# Substitutions in a minibinder against a subtilisin inhibitor domain

An arginine set close to acidic side chains marks one end of this binding site, which otherwise runs across largely nonpolar strands. The target is a subtilisin inhibitor domain-containing protein from Nonomuraea, and the binder is an 82-residue minibinder that meets it with two helices. All structures and binding effects described here are computed, not measured in a laboratory.

Target sequence: MLLLVADKRFTVLICDPGQVHRSTHPKARQACDALAAVDGVPSRLKQAGTIMCTMESDPVPVSAIGMWDGRLSMHMRTYGNRCELGVSTGPVFDF

Starting binder sequence: DPKLMKRVREVFIELNKLAPVQKRIDALLAEAAKLGESPDDLSPENRAKYDKIRAENAVLSKPFSAIMENAAGRLIEMQAQQ

The predicted pose of the binder on its target:
């Protein structure tokens, strides 16, 4: 169960088996799959392939905190713009 | 909704009260990162180290579990009323 914050928005993501529907995240299943691939550590998220982003400065502060498989998971970072956020985190902060 | 964001900030403040445990957990996560990018790709020796790190993290994380369940439940309820 993770509390995810991006700029002025937040969502609750629940990835426990059979419980994903309790999430308020609009892409909860995809976000859970992405996090499972990195054992619930958001700082390890990487999008496959090569995507070029503009150098536009439009900072997006993000935070994640909660429990993954009984362990604390935490992440705090500011991405330079929405494109960089999407390239780095995929569906996880796409809400 | 500023009220919901205030509740989110309160959750982070409450978790900061456990800062010594949080520092140890951050160190454990840093140790795990040195083993590799993916737990599925680790050698048997490094997987055993990774599993030990995960087990210690789980023990230290217990006090946060109840805080997170309560905080997340409240936030879901407040969003449903919007």
């Amino acid at each position: 169960m993770l509390l995810l914050v991006a700029d002025k928005r937040f969502t609750v993501l629940i990835c426990d088996p059979g419980q994903v529907h309790r999430s308020t995240h609009p892409k909860a299943r995809q976000a859970c799959d992405a996090l499972a691939a990195v054992d619930g550590v958001p700082s390890r998220l990487k999008q496959a392939g090569t995507i070029m982003c503009t150098m536009e400065s439009d900072p997006v502060p993000v935070s994640a905190i909660g429990m993954w498989d009984g362990r604390l998971s935490m992440h705090m970072r500011t991405y330079g713009n929405r494109c960089e956020l999407g390239v780095s985190t995929g569906p996880v902060f796409d809400f | 909704d500023p009220k919901l964001m205030k509740r989110v900030r309160e959750v982070f403040i409450e978790l900061n009260k456990l800062a010594p445990v949080q520092k140890r957990i951050d160190a454990l996560l840093a140790e795990a990162a040195k083993l590799g990018e993916s737990p599925d790709d680790l050698s048997p020796e490094n997987r055993a180290k990774y599993d030990k790190i995960r087990a210690e993290n789980a023990v230290l994380s217990k006090p946060f579990s109840a805080i997170m369940e309560n905080a997340a439940g409240r936030l879901i309820e407040m969003q449903a009323q919007q």

Each variant is compared with the baseline, the best design up to that point.

## The charged patch

Binder Arg54 to Leu is expected to hurt binding. In the baseline, this helix 2 arginine forms salt bridges with target Asp39 and Asp69 and lies against target Arg71, despite their like charge. Leucine removes the possible repulsion but cannot pair with the aspartates, and the variant has no reliable predicted pose.

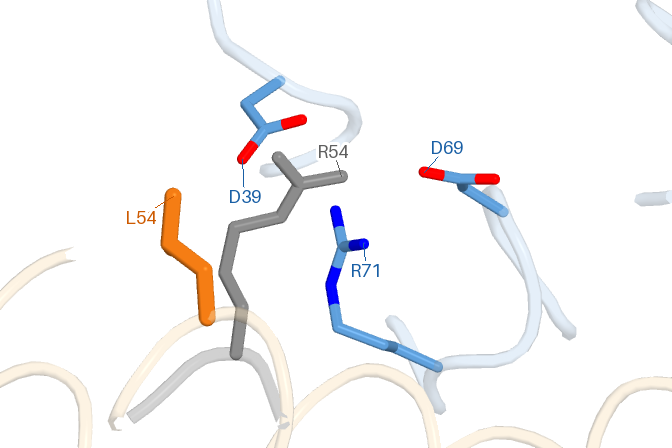
Binder Arg54 to Leu, overlaid on the baseline pose near target Asp39, Asp69 and Arg71, with the old side chain gray, the new one orange and target residues blue. In every panel, a dashed line is a polar contact in that particular model; the text follows the consensus of the predictions, so the two can differ.

Binder Arg54 to Tyr also underperforms in silico. Tyrosine offers a hydroxyl and a ring that could stack against an arginine, but no positive charge, and its binding mode is uncertain.

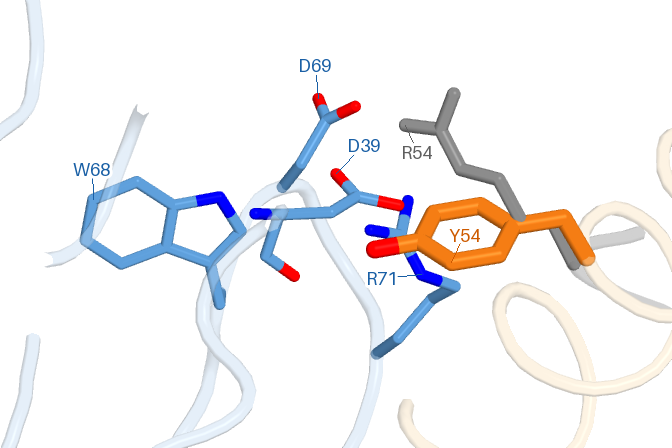
Binder Arg54 to Tyr, overlaid on the baseline pose near target Asp39, Trp68, Asp69 and Arg71.

With binder Arg54 to Val, the modelled interaction again gets weaker, and no dependable pose emerges. Valine is short and less suited to a helix. All three replacements are neutral, which suggests that the salt bridges are worth more than any relief from repulsion. Arg54 stays.

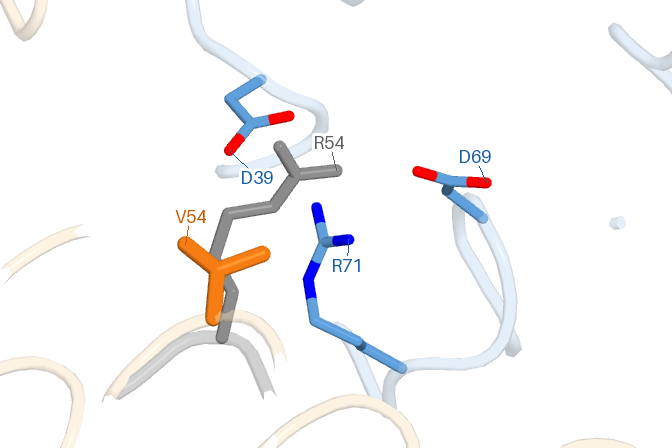
Binder Arg54 to Val, overlaid on the baseline pose near target Asp39, Asp69 and Arg71.

## The contact face of helix 2

Binder Leu75 to Tyr is expected to reduce affinity. The leucine rests against target Leu3 and Phe10, a nonpolar surface that may have no room for a rigid ring with a polar tip. The variant cannot be placed with confidence, so this remains an inference.

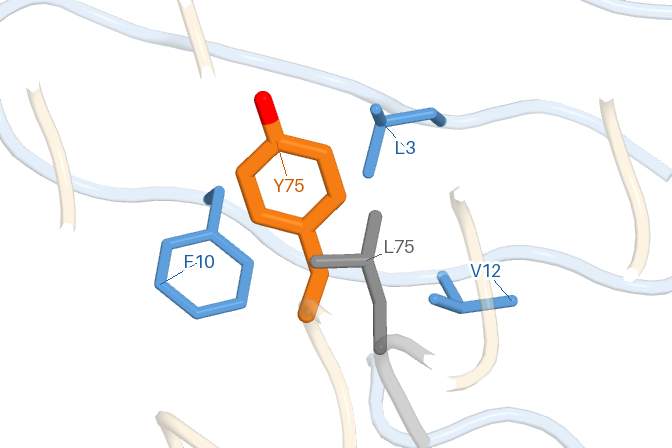
Binder Leu75 to Tyr, with target Leu3, Phe10 and Val12.

Binder Asn57 to Trp underperforms in silico. The asparagine touches target Arg71 and hydrogen-bonds to the backbone of target Leu72. A bulky indole is unlikely to reproduce that close polar fit, and the resulting pose is uncertain.

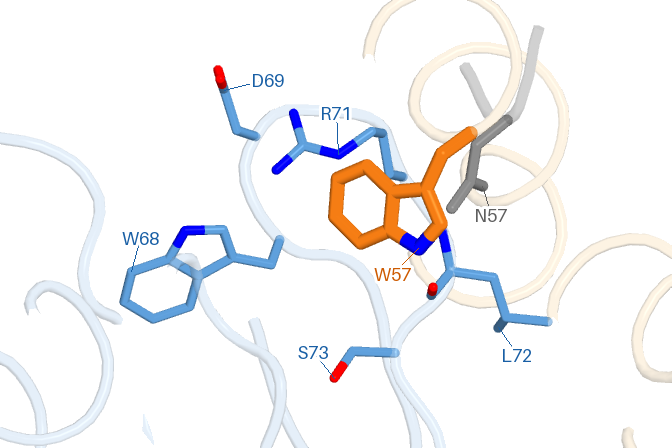
Binder Asn57 to Trp, overlaid on the baseline pose near target Trp68, Asp69, Arg71, Leu72 and Ser73.

Binder Ala72 to Leu is expected to enhance affinity. Alanine reaches only target Met1, whereas leucine extends to target Leu2 and Leu3 as well, probably filling spare nonpolar space. Nearby, binder Met68 gains contact with target Ile65, and binder Ile76 with target Met1. In exchange, binder Phe64, Leu75 and Ile76 lose touch with target Leu72, Phe10 and Thr24, respectively. This variant becomes the baseline.

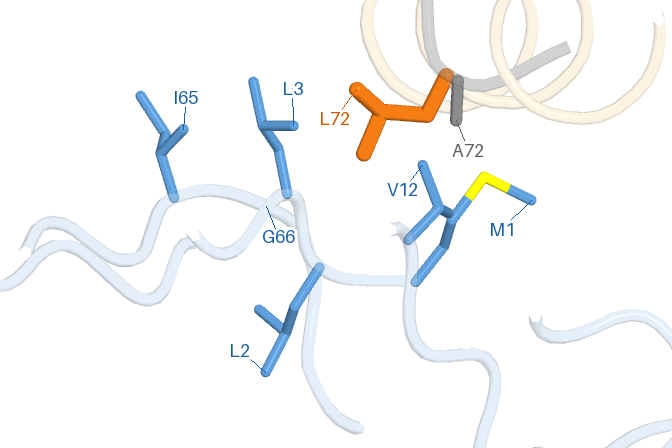
Binder Ala72 to Leu, with target Met1, Leu2, Leu3, Val12, Ile65 and Gly66.

With binder Ile76 to Gln, the modelled interaction gets much weaker. The isoleucine now sits among target Met1, Val12 and Ile14, where an amide would presumably give up water without finding hydrogen-bond partners. No reliable pose is obtained.

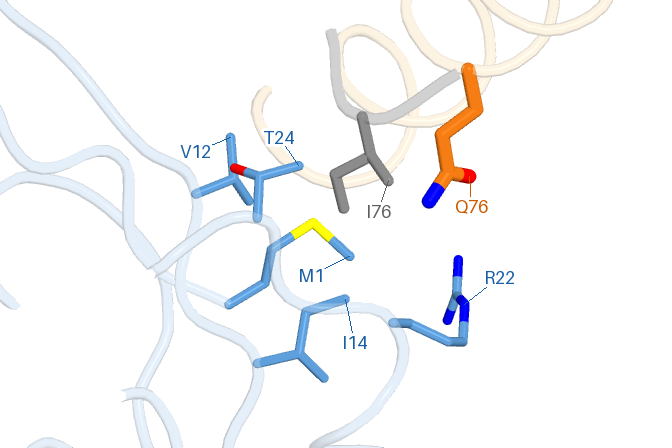
Binder Ile76 to Gln, overlaid on the baseline pose near target Met1, Val12, Ile14, Arg22 and Thr24.

Binder Ser61 to Lys is expected to hurt considerably. The small serine fits against target Arg71 and Leu72 and hydrogen-bonds to the backbone of the latter. Lysine may crowd this spot while bringing positive charge toward the arginine, although the pose is too uncertain to confirm either effect.

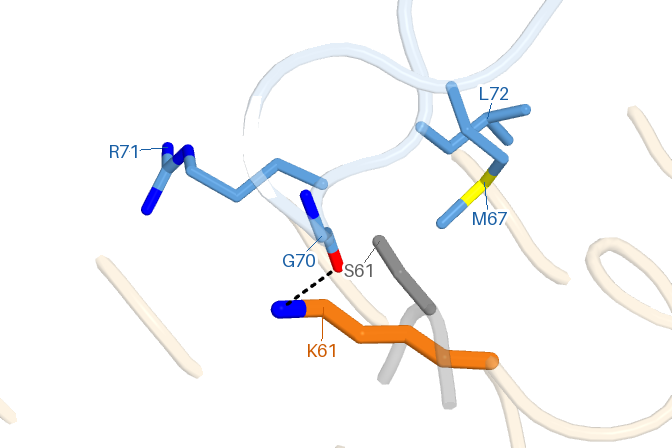
Binder Ser61 to Lys, with target Met67, Gly70, Arg71 and Leu72.

Binder Asn57 to Phe underperforms by a wide margin in silico and has no well-defined pose. In this baseline, the asparagine's only steady contact is with target Arg71. Aromatic rings often pair well with arginine, but as with tryptophan, space may be lacking.

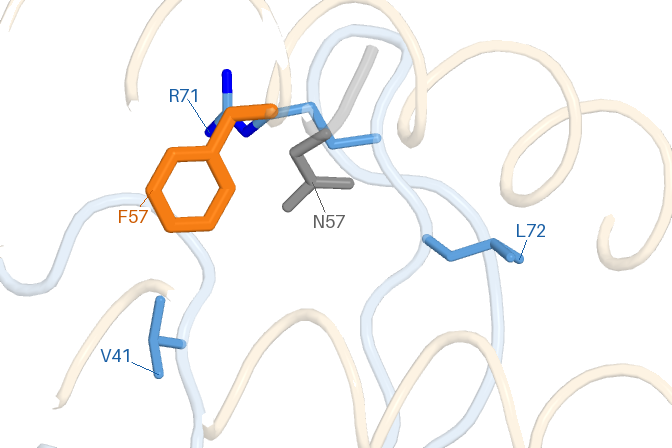
Binder Asn57 to Phe, overlaid on the baseline pose near target Val41, Arg71 and Leu72.

## The central strands and their flanks

Binder Leu15 to Ala, in helix 1, is expected to enhance affinity greatly. Alanine keeps the leucine's contact with target Ile65, and the visible gains lie elsewhere. Binder Val11 meets target Leu3, while binder Gln22 reaches target Ser73 and hydrogen-bonds to the backbone of target Met74. Binder Arg54 also no longer lies against target Arg71. The smaller side chain plausibly lets the helix settle more closely onto the strands. The substitution is carried forward.

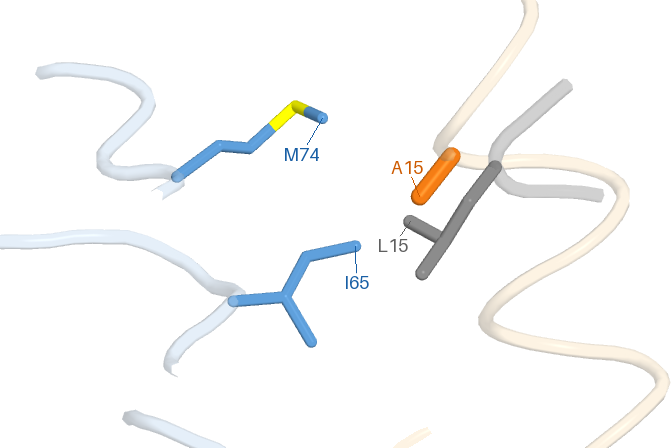
Binder Leu15 to Ala, with target Ile65 and Met74.

Binder Asn57 to Phe, repeated on this new baseline, is again expected to hurt considerably. The asparagine still adjoins target Arg71, and the variant still lacks a trustworthy pose, so the change in helix 1 does not appear to make the ring acceptable.

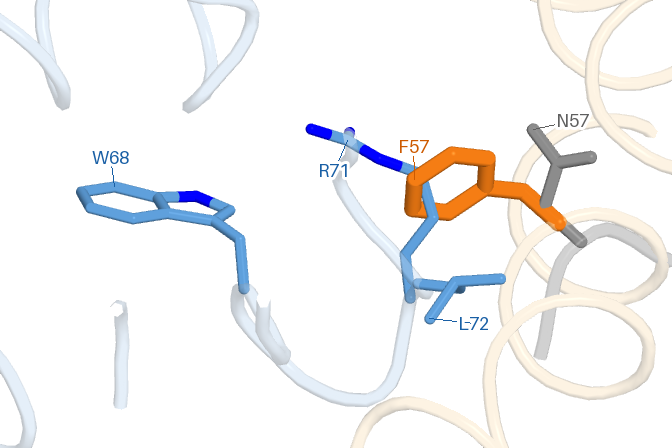
Binder Asn57 to Phe, overlaid on the updated baseline pose near target Trp68, Arg71 and Leu72.

With binder Asn57 to Gln, the modelled interaction gets far weaker. Glutamine retains the amide but is one methylene longer, and it only grazes target Gly70 and Arg71. Binder Gln22 loses target Ser73 and its hydrogen bond to target Met74, and binder Met5 leaves target Phe10. New contacts, from binder Gln22, Leu72 and Leu75 to target Leu72, Val12 and Phe10 respectively, evidently do not compensate. Every replacement tried at position 57 is larger than asparagine, which points to a size limit.

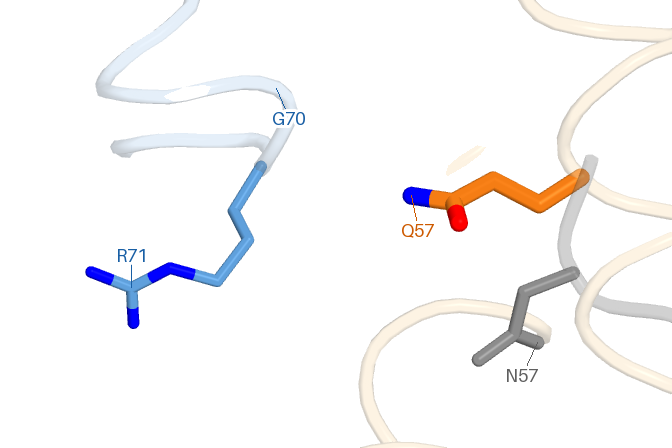
Binder Asn57 to Gln near target Gly70 and Arg71, with the baseline binder overlaid on the variant's pose.

Binder Gln79 to Glu is expected to reduce affinity sharply. Near the end of helix 2, the glutamine lies against target Phe10 and Thr24 and hydrogen-bonds to the threonine. Glutamate still touches Thr24 but loses both that bond and the ring contact, perhaps because a carboxylate lacks the amide's donor group and prefers water. Farther away, binder Val11, Gln22 and Ile25 each lose contact, binder Ser61 meets target Met67, and binder Arg54 returns to the like-charged target Arg71.

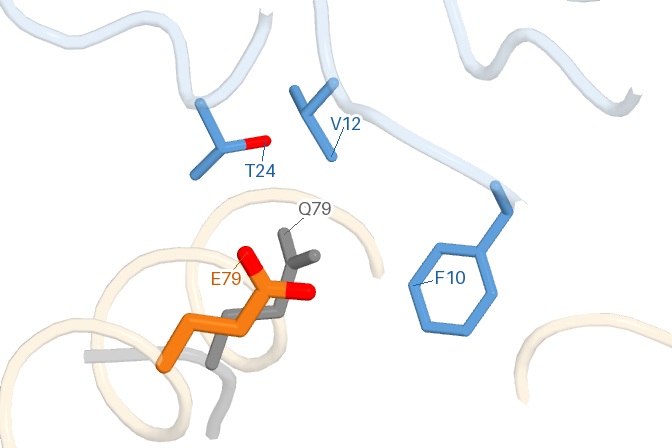
Binder Gln79 to Glu, with target Phe10, Val12 and Thr24.

Binder Phe12 to Met outperforms the baseline in silico and replaces it. In helix 1, the phenylalanine spans target Leu3, Val5, Ser63 and Ile65, while methionine keeps only Val5 and Ile65. The narrower set of contacts does not explain the gain, though a flexible chain may fit this surface with less strain than a ring.

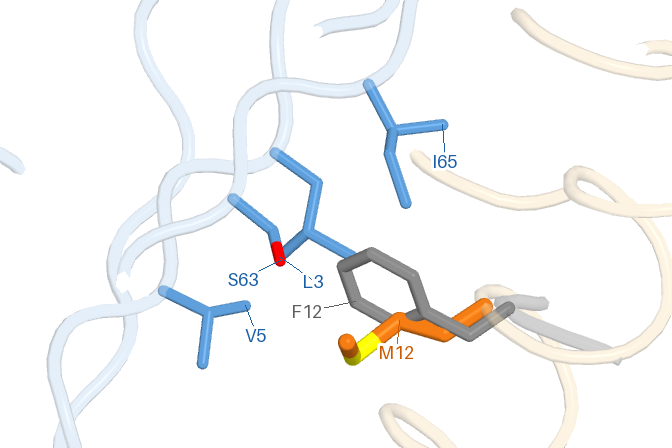
Binder Phe12 to Met, with target Leu3, Val5, Ser63 and Ile65.

Binder Asn70 to Lys leaves predicted affinity essentially unchanged. Neither side chain makes lasting contact with the target from this helix 2 position. Binder Val8 and Leu29 lose contact with target Leu3 and Val41, respectively, at no apparent cost. The baseline keeps Asn70.

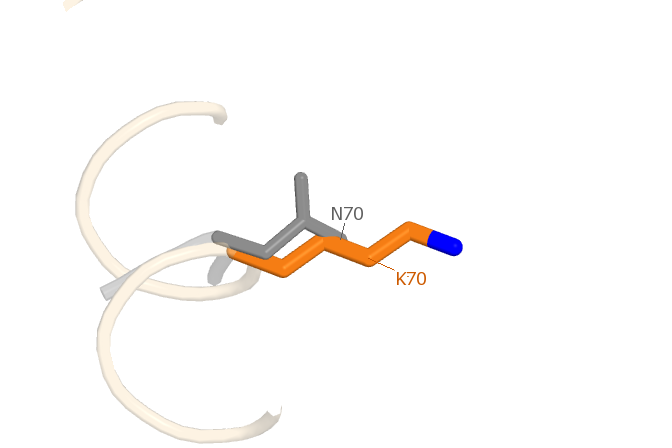
Binder Asn70 to Lys, with no target residue near enough to be drawn.

Binder Leu18 to Pro is expected to hurt severely. The leucine covers target Leu72 and Met74, whereas proline merely brushes the former. Proline also lacks a backbone NH and probably distorts helix 1. Consistent with this, binder Met12 loses target Val5, and binder Gln22 loses target Ser73 and its hydrogen bond to target Met74. New hydrogen bonds from the backbone of binder Gly36 and Glu37 to target Arg44 do not offset these losses.

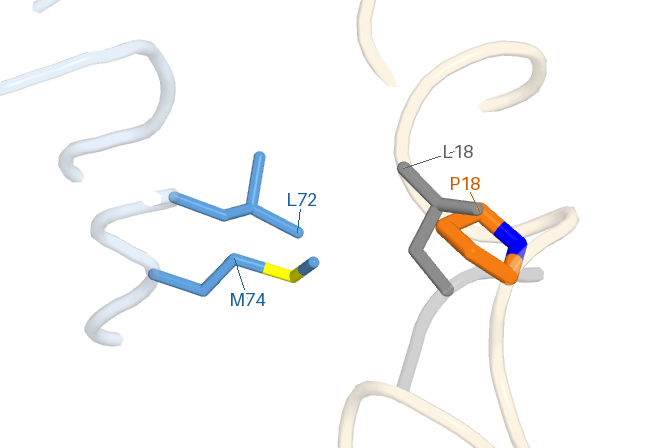
Binder Leu18 to Pro, with target Leu72 and Met74.

## The interface as a whole

The best design combines Ala72 to Leu, Leu15 to Ala and Phe12 to Met. It far outperforms the starting binder in silico, and its interface is predicted with confidence.

Final binder sequence: DPKLMKRVREVMIEANKLAPVQKRIDALLAEAAKLGESPDDLSPENRAKYDKIRAENAVLSKPFSAIMENALGRLIEMQAQQ

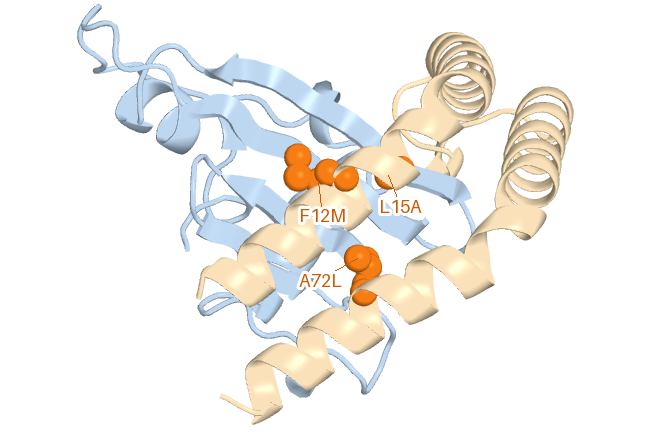
The final complex, with the target pale blue, the binder pale orange and side chains that differ from the start as orange spheres.

Along the nonpolar strands, the predictions favor aliphatic side chains on helix 2: binder Leu72 against target Met1, Leu2 and Leu3, binder Leu75 against target Leu3, and binder Ile76 against target Met1, Val12 and Ile14. On helix 1 they favor less bulk over target Ile65, with methionine at binder position 12 and alanine at 15, while binder Leu18 covers target Leu72 and Met74.

The preferred polar contacts are specific. Binder Arg54 supplies positive charge to target Asp39 and Asp69, compact binder Asn57 and Ser61 fit beside target Arg71, and neutral binder Gln79 hydrogen-bonds to target Thr24. The bond from binder Gln22 to the target Met74 backbone accompanies the best designs, although it is not tested directly.

The predictions argue against neutral replacements at binder position 54, larger side chains at 57 or 61, tyrosine at 75, a polar amide at 76, negative charge at 79 and proline at 18.